# Shaping a minibinder for plant TSR2

Let's begin with the surface our binder covers on the pre-rRNA-processing protein TSR2 homolog of flowering plants. It consists of helices and a loop, with many acidic side chains around a small nonpolar patch.

Here is the target: MLLLEEGVSIVFSQWTALQMAIAEEGYSCSCDRKYQDLISSILSWFNQSKESLYIDDLENLLDDSLVHSFGVVTEDGSIEEVAEQLMIFHEDLLQGNHASIEKLRKAGSTTDVLSRSKQITLDNSN

And here is the starting binder, 69 residues long: SMSVAEVRAEFAILAQAVLRDPELSDAEIERRFRRILRKLRRAAGGDESIVEKIRRKFERVMAYRRAQQ

A model of the two together, with the target as the first chain:
Amino acid sequence: MLLLEEGVSIVFSQWTALQMAIAEEGYSCSCDRKYQDLISSILSWFNQSKESLYIDDLENLLDDSLVHSFGVVTEDGSIEEVAEQLMIFHEDLLQGNHASIEKLRKAGSTTDVLSRSKQITLDNSN
Amino acid sequence: SMSVAEVRAEFAILAQAVLRDPELSDAEIERRFRRILRKLRRAAGGDESIVEKIRRKFERVMAYRRAQQ
């Protein structure tokens, strides 16, 4: 559960449409509540007792939240991309494979790596 | 000749206006959506799945607008 929440948080932090919606609201307490409620809804959706989890249902949950909670409509393909990332990540966690969370952590720190690379002397690069 | 991605972007603009512009009339919304569907059918080259997906999303956005009125 903690790894799933971390992964969802990383994916959402990189989701431009969601982040722009939050910025438009000015990071209000109401906006923070909506953001945390969305994360909780995703976690609950993955933990539901159903025979199968279908990606189309996850896409609809994400899309409905953008519309109803944030007043945003997007058709840039990012809903589908985010849903796929989450489904793959969840399946990997169910199988005890932590490569997906490690990959997400690495992607989430790319800006930090670039900043550190600019500060590092490359005396042994090659 | 617009791509599917360009028509989807045009739809998003209309749908956003439906959610945020109370002065936009239902008749104007329907006219703009019909234009978008014509463009989408041409761009999609017979791919009915994307056309149906957009039609269903339009219905949901319109339902939300009516509930807010």
């Amino acid at each position: 559960m903690l790894l799933l929440e971390e992964g969802v948080s990383i994916v959402f932090s990189q989701w431009t449409a969601l982040q722009m919606a939050i910025a438009e609201e000015g990071y209000s307490c109401s906006c923070d509540r909506k953001y945390q409620d969305l994360i909780s809804s995703i976690l609950s959706w993955f933990n539901q007792s159903k025979e199968s989890l279908y990606i189309d249902d996850l896409e609809n949950l994400l899309d409905d939240s953008l519309v109803h909670s944030f007043g945003v409509v997007t058709e840039d393909g990012s809903i589908e991309e985010v849903a796929e990332q989450l489904m793959i990540f969840h399946e990997d966690l169910l199988q005890g494979n932590h490569a997906s969370i490690e990959k997400l952590r690495k992607a989430g720190s790319t800006t930090d790596v670039l900043s550190r690379s600019k500060q590092i002397t490359l005396d042994n690069s090659n | 000749s617009m791509s599917v991605a360009e028509v989807r972007a045009e739809f998003a603009i209309l749908a956003q206006a439906v959610l945020r512009d109370p002065e936009l009339s239902d008749a104007e919304i329907e006219r703009r959506f019909r234009r978008i569907l014509r463009k989408l059918r041409r761009a999609a080259g017979g791919d009915e799945s994307i056309v149906e997906k957009i039609r269903r999303k339009f219905e949901r956005v319109m339902a939300y607008r009516r509930a807010q009125q």

The target's acids include E24, D56, E59, D63, D64, E75 and E80, and the patch lies around its V67, H68 and V73. The binder meets them with helices 1 and 3. Every structure and binding effect we discuss is computed, not measured. Each trial mutates the current lead, our best binder so far, and is judged against it.

## Trial 1: I54R

I54R is predicted to boost binding. In binder helix 3, isoleucine only grazes target E75, whereas arginine forms a salt bridge with it. Binder K53 also gains a bridge to target D56. A positive charge probably suits this acidic neighborhood, and we carry R54 forward.

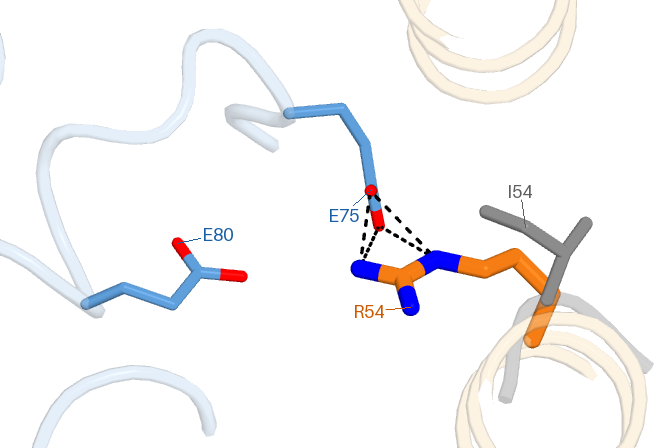
I54R near target E75 and E80, with the old side chain gray, the new one orange and target residues blue. Dashes in these pictures mark polar contacts in a single prediction; the text counts only contacts that most of the models share.

## Trial 2: R20K + R54Q

R20K + R54Q is predicted to diminish binding sharply. In helix 1, lysine keeps the salt bridge to target E24 but loses arginine's hydrogen bond to the target's G71 backbone. Glutamine reduces the bridge with target E75 to a hydrogen bond, and binder Q16 loses its bonds to the loop backbone. Either mutation could be responsible, and we keep neither.

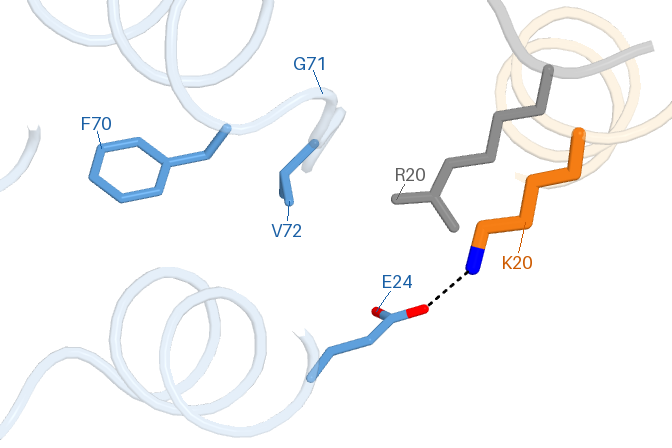
R20K with target E24, F70, G71 and V72.

## Trial 3: A15G + Y64A

With A15G + Y64A, the prediction is a boost in binding. Glycine in helix 1 largely gives up contact with target V73, while alanine in helix 3 still touches target H68. Binder A12 gains target V73 and T74, though L19 and R20 each lose some contact. Perhaps the helices settle differently. Both mutations join the current lead, their contributions unseparated.

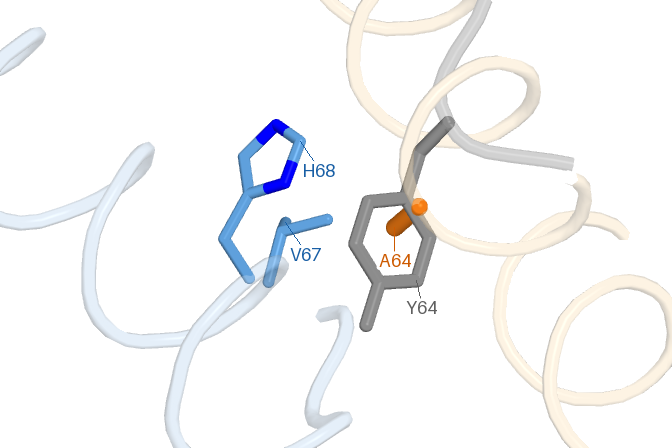
Y64A with target V67 and H68.

## Trial 4: R8Q + K53Q

R8Q + K53Q is predicted to diminish binding greatly. Binder R8, in helix 1, normally bridges target E75 and E80, and K53, in helix 3, bridges target E59. With neutral glutamines, the binder cannot be placed reliably, plausibly because those charge pairs anchor it.

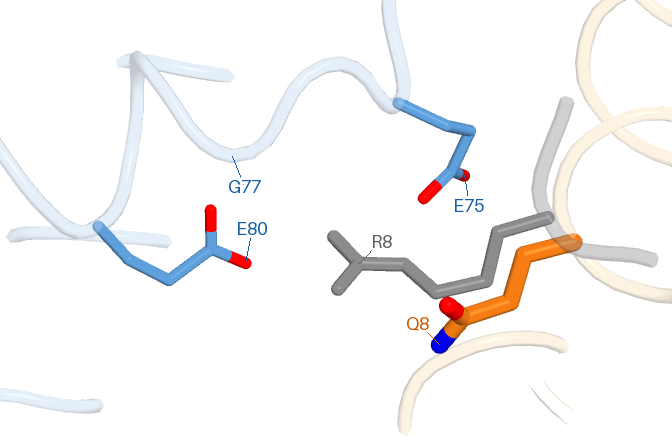
R8Q with target E75, G77 and E80.

## Trial 5: A12R + R60P

A12R + R60P is predicted to diminish binding steeply, and the docking becomes uncertain. In the current lead, A12 lies against the target loop and R60 bridges target D63. Arginine might crowd the loop, while proline removes a charge and probably distorts helix 3.

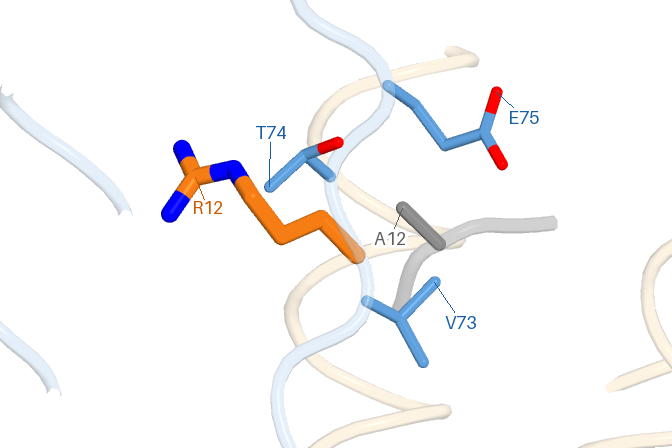
A12R with target V73, T74 and E75.

## Trial 6: A12R + A64F

A12R + A64F leaves predicted binding about the same. Arginine keeps contact with target E75 but gives up V73 and T74. Phenylalanine reaches target V67 as well as H68, while binder R60 loses its bridge to target D63. We keep the current lead, but since R12 is tolerated here, proline looks the likelier cause in trial 5.

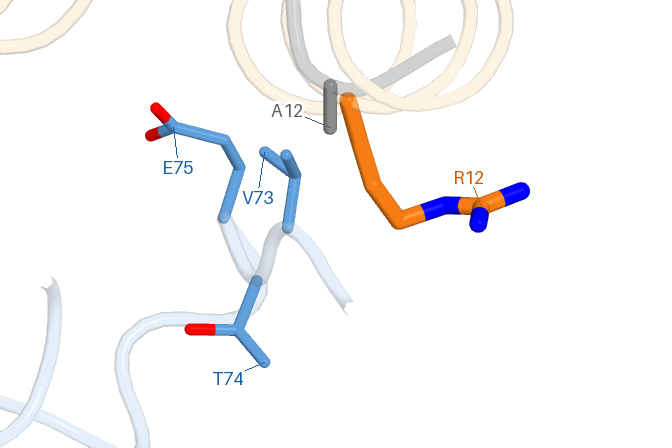
A12R beside target V73, T74 and E75.

## Trial 7: A63Q + A64Y

The helix 3 pair A63Q + A64Y is predicted to diminish binding. Glutamine loses alanine's faint contact with target H68, and tyrosine touches that histidine just as A64 does. Binder Q16 gains contact with target V72 and V73 but loses its hydrogen bond to the G71 backbone, which may be a poor exchange.

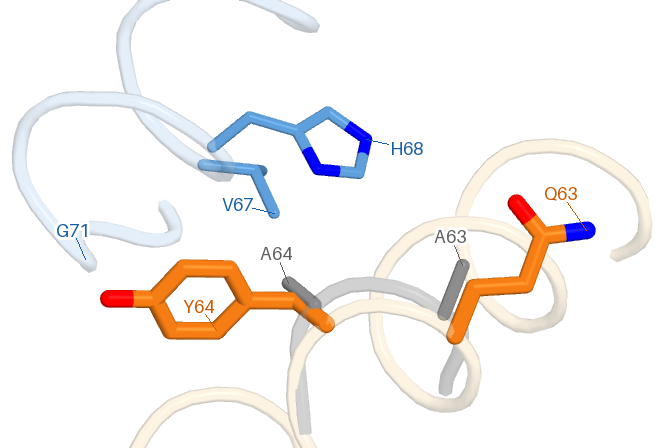
A64Y and A63Q with target V67, H68 and G71.

## Trial 8: R20I + A64H

R20I + A64H is expected to diminish binding. Isoleucine cannot replace the salt bridge to target E24, while histidine adds target V67 to the existing H68 contact. Since a ring at binder position 64 is tolerated in trial 6, the lost charge is the likelier explanation.

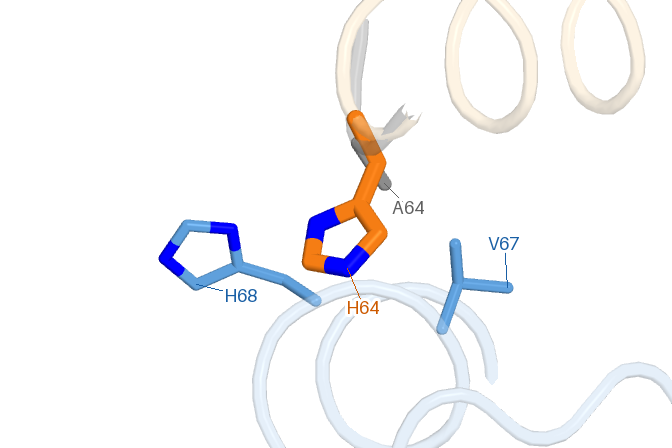
A64H with target V67 and H68.

## Trial 9: L19F + R20E

L19F + R20E is predicted to diminish binding substantially. Phenylalanine covers target G71 and V73, as leucine does. Glutamate, however, loses the bridge to target E24 and may be repelled by it, although the bulkier ring could also contribute.

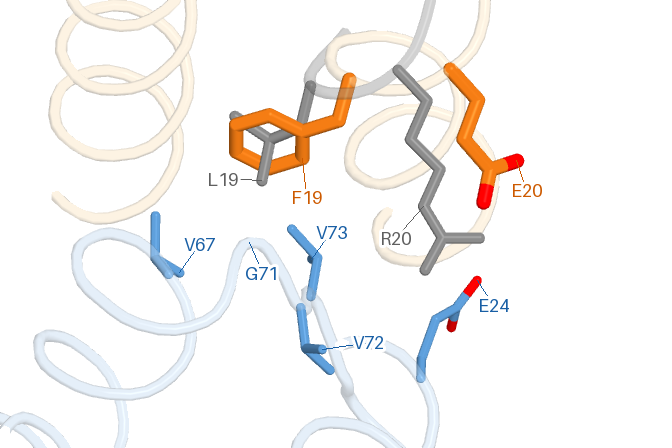
L19F and R20E with target E24, V67, G71, V72 and V73.

## Trial 10: R8Q + K53E

For R8Q + K53E, predicted binding is greatly diminished, and no dependable complex emerges. We remove the charges that pair with target E75, E80 and E59, and put an acid near E59. Because trial 4 also contains R8Q, we cannot tell what position 53 costs by itself.

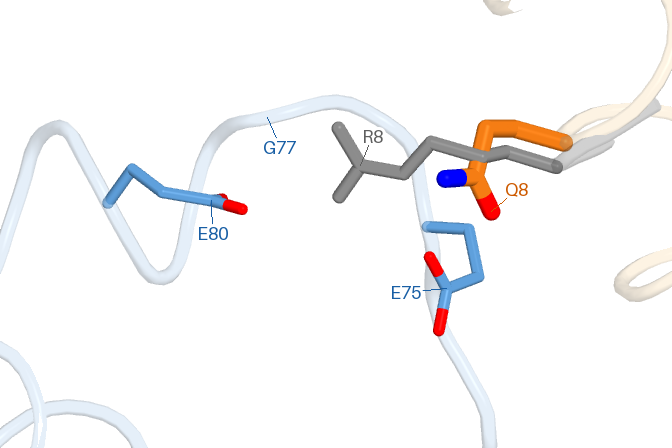
R8Q, laid onto the earlier design's pose, with target E75, G77 and E80.

## Trial 11: R60A + V61I

R60A + V61I makes little difference to predicted binding, so the current lead stays. Alanine gives up the salt bridge to target D63, while isoleucine extends valine's contact with target V67 to V73. Either that bridge is dispensable or the added nonpolar contact compensates.

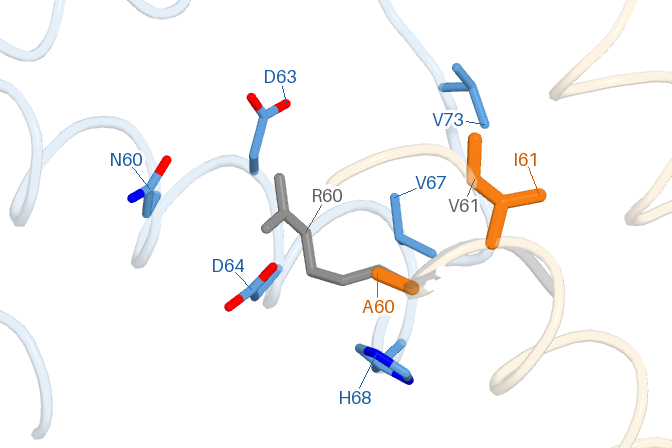
R60A and V61I with target N60, D63, D64, V67, H68 and V73.

## Trial 12: K57N

K57N alone is predicted to diminish binding drastically. From helix 3, lysine bridges target D63 and E75 and donates a hydrogen bond to the T74 backbone. With asparagine, the binder's placement becomes uncertain. A short, neutral side chain presumably cannot span that network.

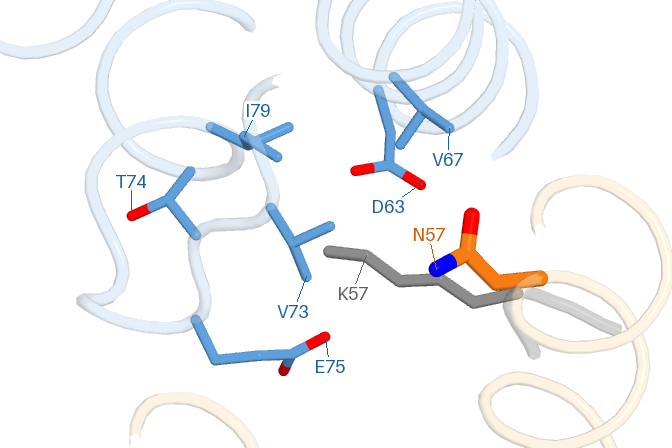
K57N, laid onto the earlier design's pose, with target D63, V67, V73, T74, E75 and I79.

## Trial 13: L19M + R20Q

L19M + R20Q is predicted to diminish binding severely. Methionine only brushes the target's G71 and V73, where leucine sits snugly, and glutamine loses the bridge to target E24. Binder A12 and A64 also shed contacts. Looser packing and lost charge may both matter.

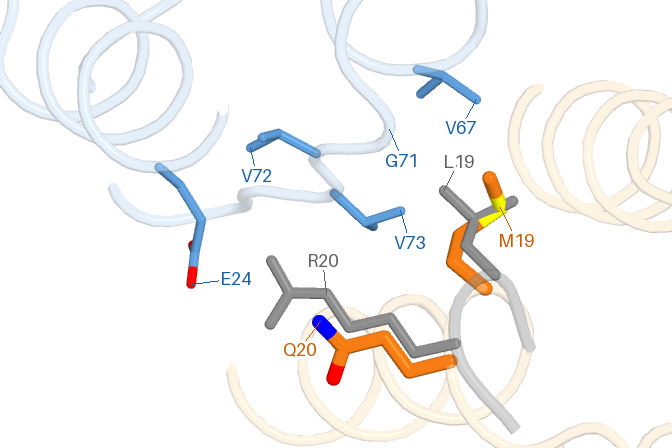
L19M and R20Q with target E24, V67, G71, V72 and V73.

## Trial 14: A12G + A64L

Predicted binding holds steady with A12G + A64L. Glycine retains little of alanine's contact with the target loop, and leucine touches target V67 instead of H68. Both binder positions seem fairly accommodating, but the current lead stands.

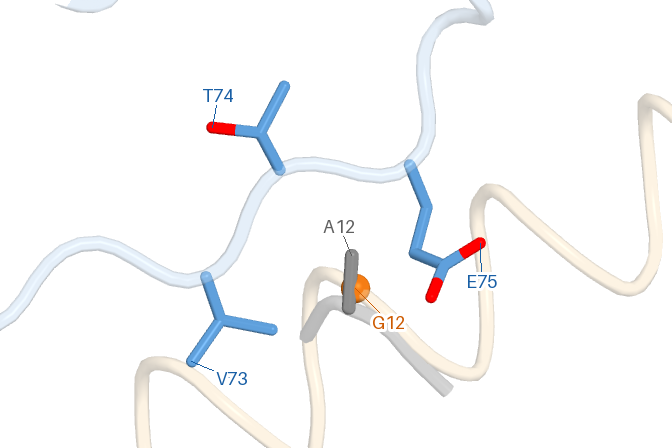
A12G with target V73, T74 and E75.

## Trial 15: K57R

K57R is predicted to diminish binding, though less than K57N. Arginine keeps the bridge to target E75 and adds one to E80, but loses lysine's D63 bridge and T74 backbone bond. Charge evidently helps, yet lysine's compact tip seems to fit better.

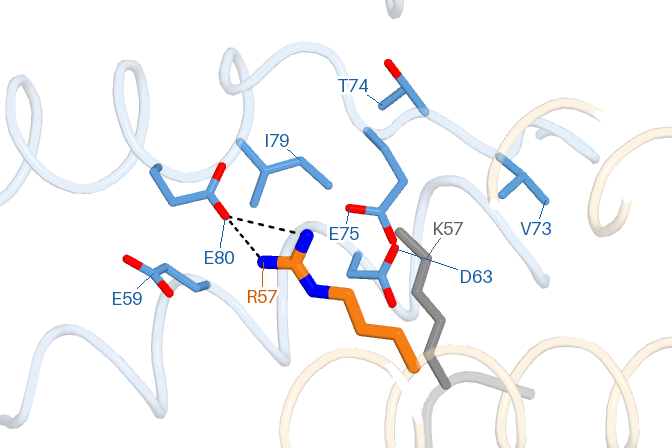
K57R with target E59, D63, V73, T74, E75, I79 and E80.

## Trial 16: S25T + D26E

S25T + D26E leaves predicted binding essentially unchanged, and we pass over it. These conservative swaps lie in a binder loop and helix 2, and neither position engages the target consistently before or after.

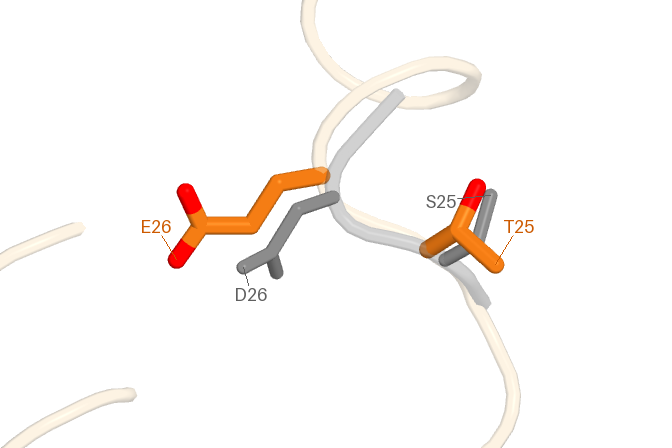
S25T and D26E, with no target residue close enough to draw.

## Trial 17: R8P + A9Y

R8P + A9Y is predicted to diminish binding heavily, leaving no trustworthy docking. Binder A9 has no regular target partner, but replacing R8 removes the bridges to target E75 and E80. Proline may also disrupt helix 1.

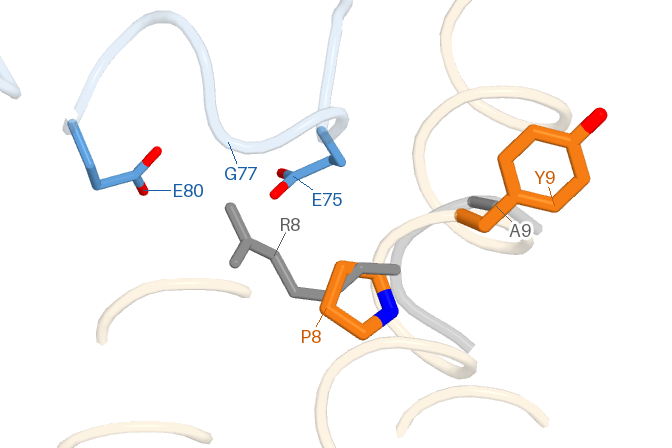
R8P and A9Y with target E75, G77 and E80.

## Trial 18: G45P + R55Y

G45P + R55Y is predicted to boost binding, and we keep both. Neither the loop position 45 nor position 55 in helix 3 makes lasting target contact, before or after. Binder R60 gains packing against target D63 and V67. Proline might stiffen the loop, but the contacts do not really explain the gain.

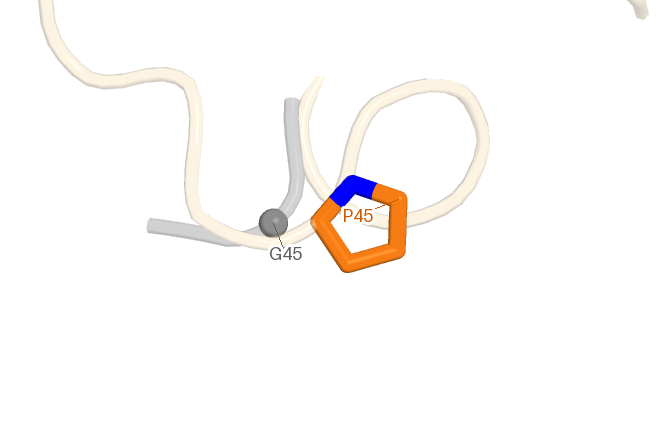
G45P, with no target residue close enough to draw.

## The resulting design

Our best design carries A15G + G45P + I54R + R55Y + Y64A. It is predicted to bind far better than the start, with a confidently modelled interface.

Here is its sequence: SMSVAEVRAEFAILGQAVLRDPELSDAEIERRFRRILRKLRRAAPGDESIVEKRYRKFERVMAARRAQQ

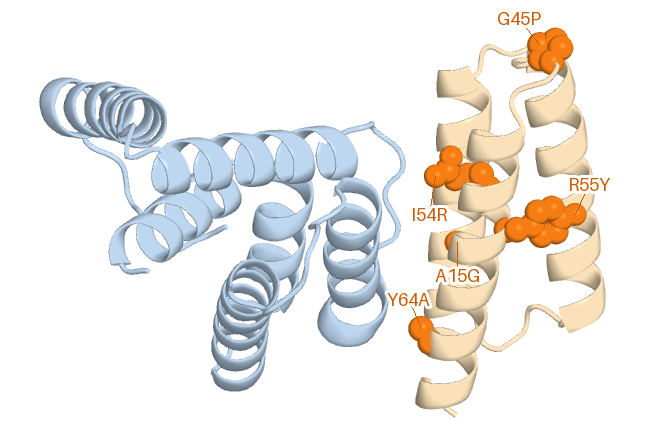
The final complex, with the target pale blue, the binder pale orange and side chains that differ from the start as orange spheres.

## What this target wants

The predictions favor positive side chains facing the target's acids. Binder R8, R54 and K57 converge on target E75, with lysine preferred at 57, where it also reaches target D63 and the T74 backbone. Binder R20 pairs with target E24, and K53 with target D56 and E59. Every variant replacing R8, R20 or K53 fares worse, although each includes another mutation. R60 appears more negotiable.

Along the target loop, the predictions favor retaining binder Q16 for backbone hydrogen bonds, with nonpolar contact from F11, A12 and L19. Binder V61 covers target V67, and alanine suffices at 64. They argue against neutralizing or reversing the anchoring charges, and against proline within the contacting helices.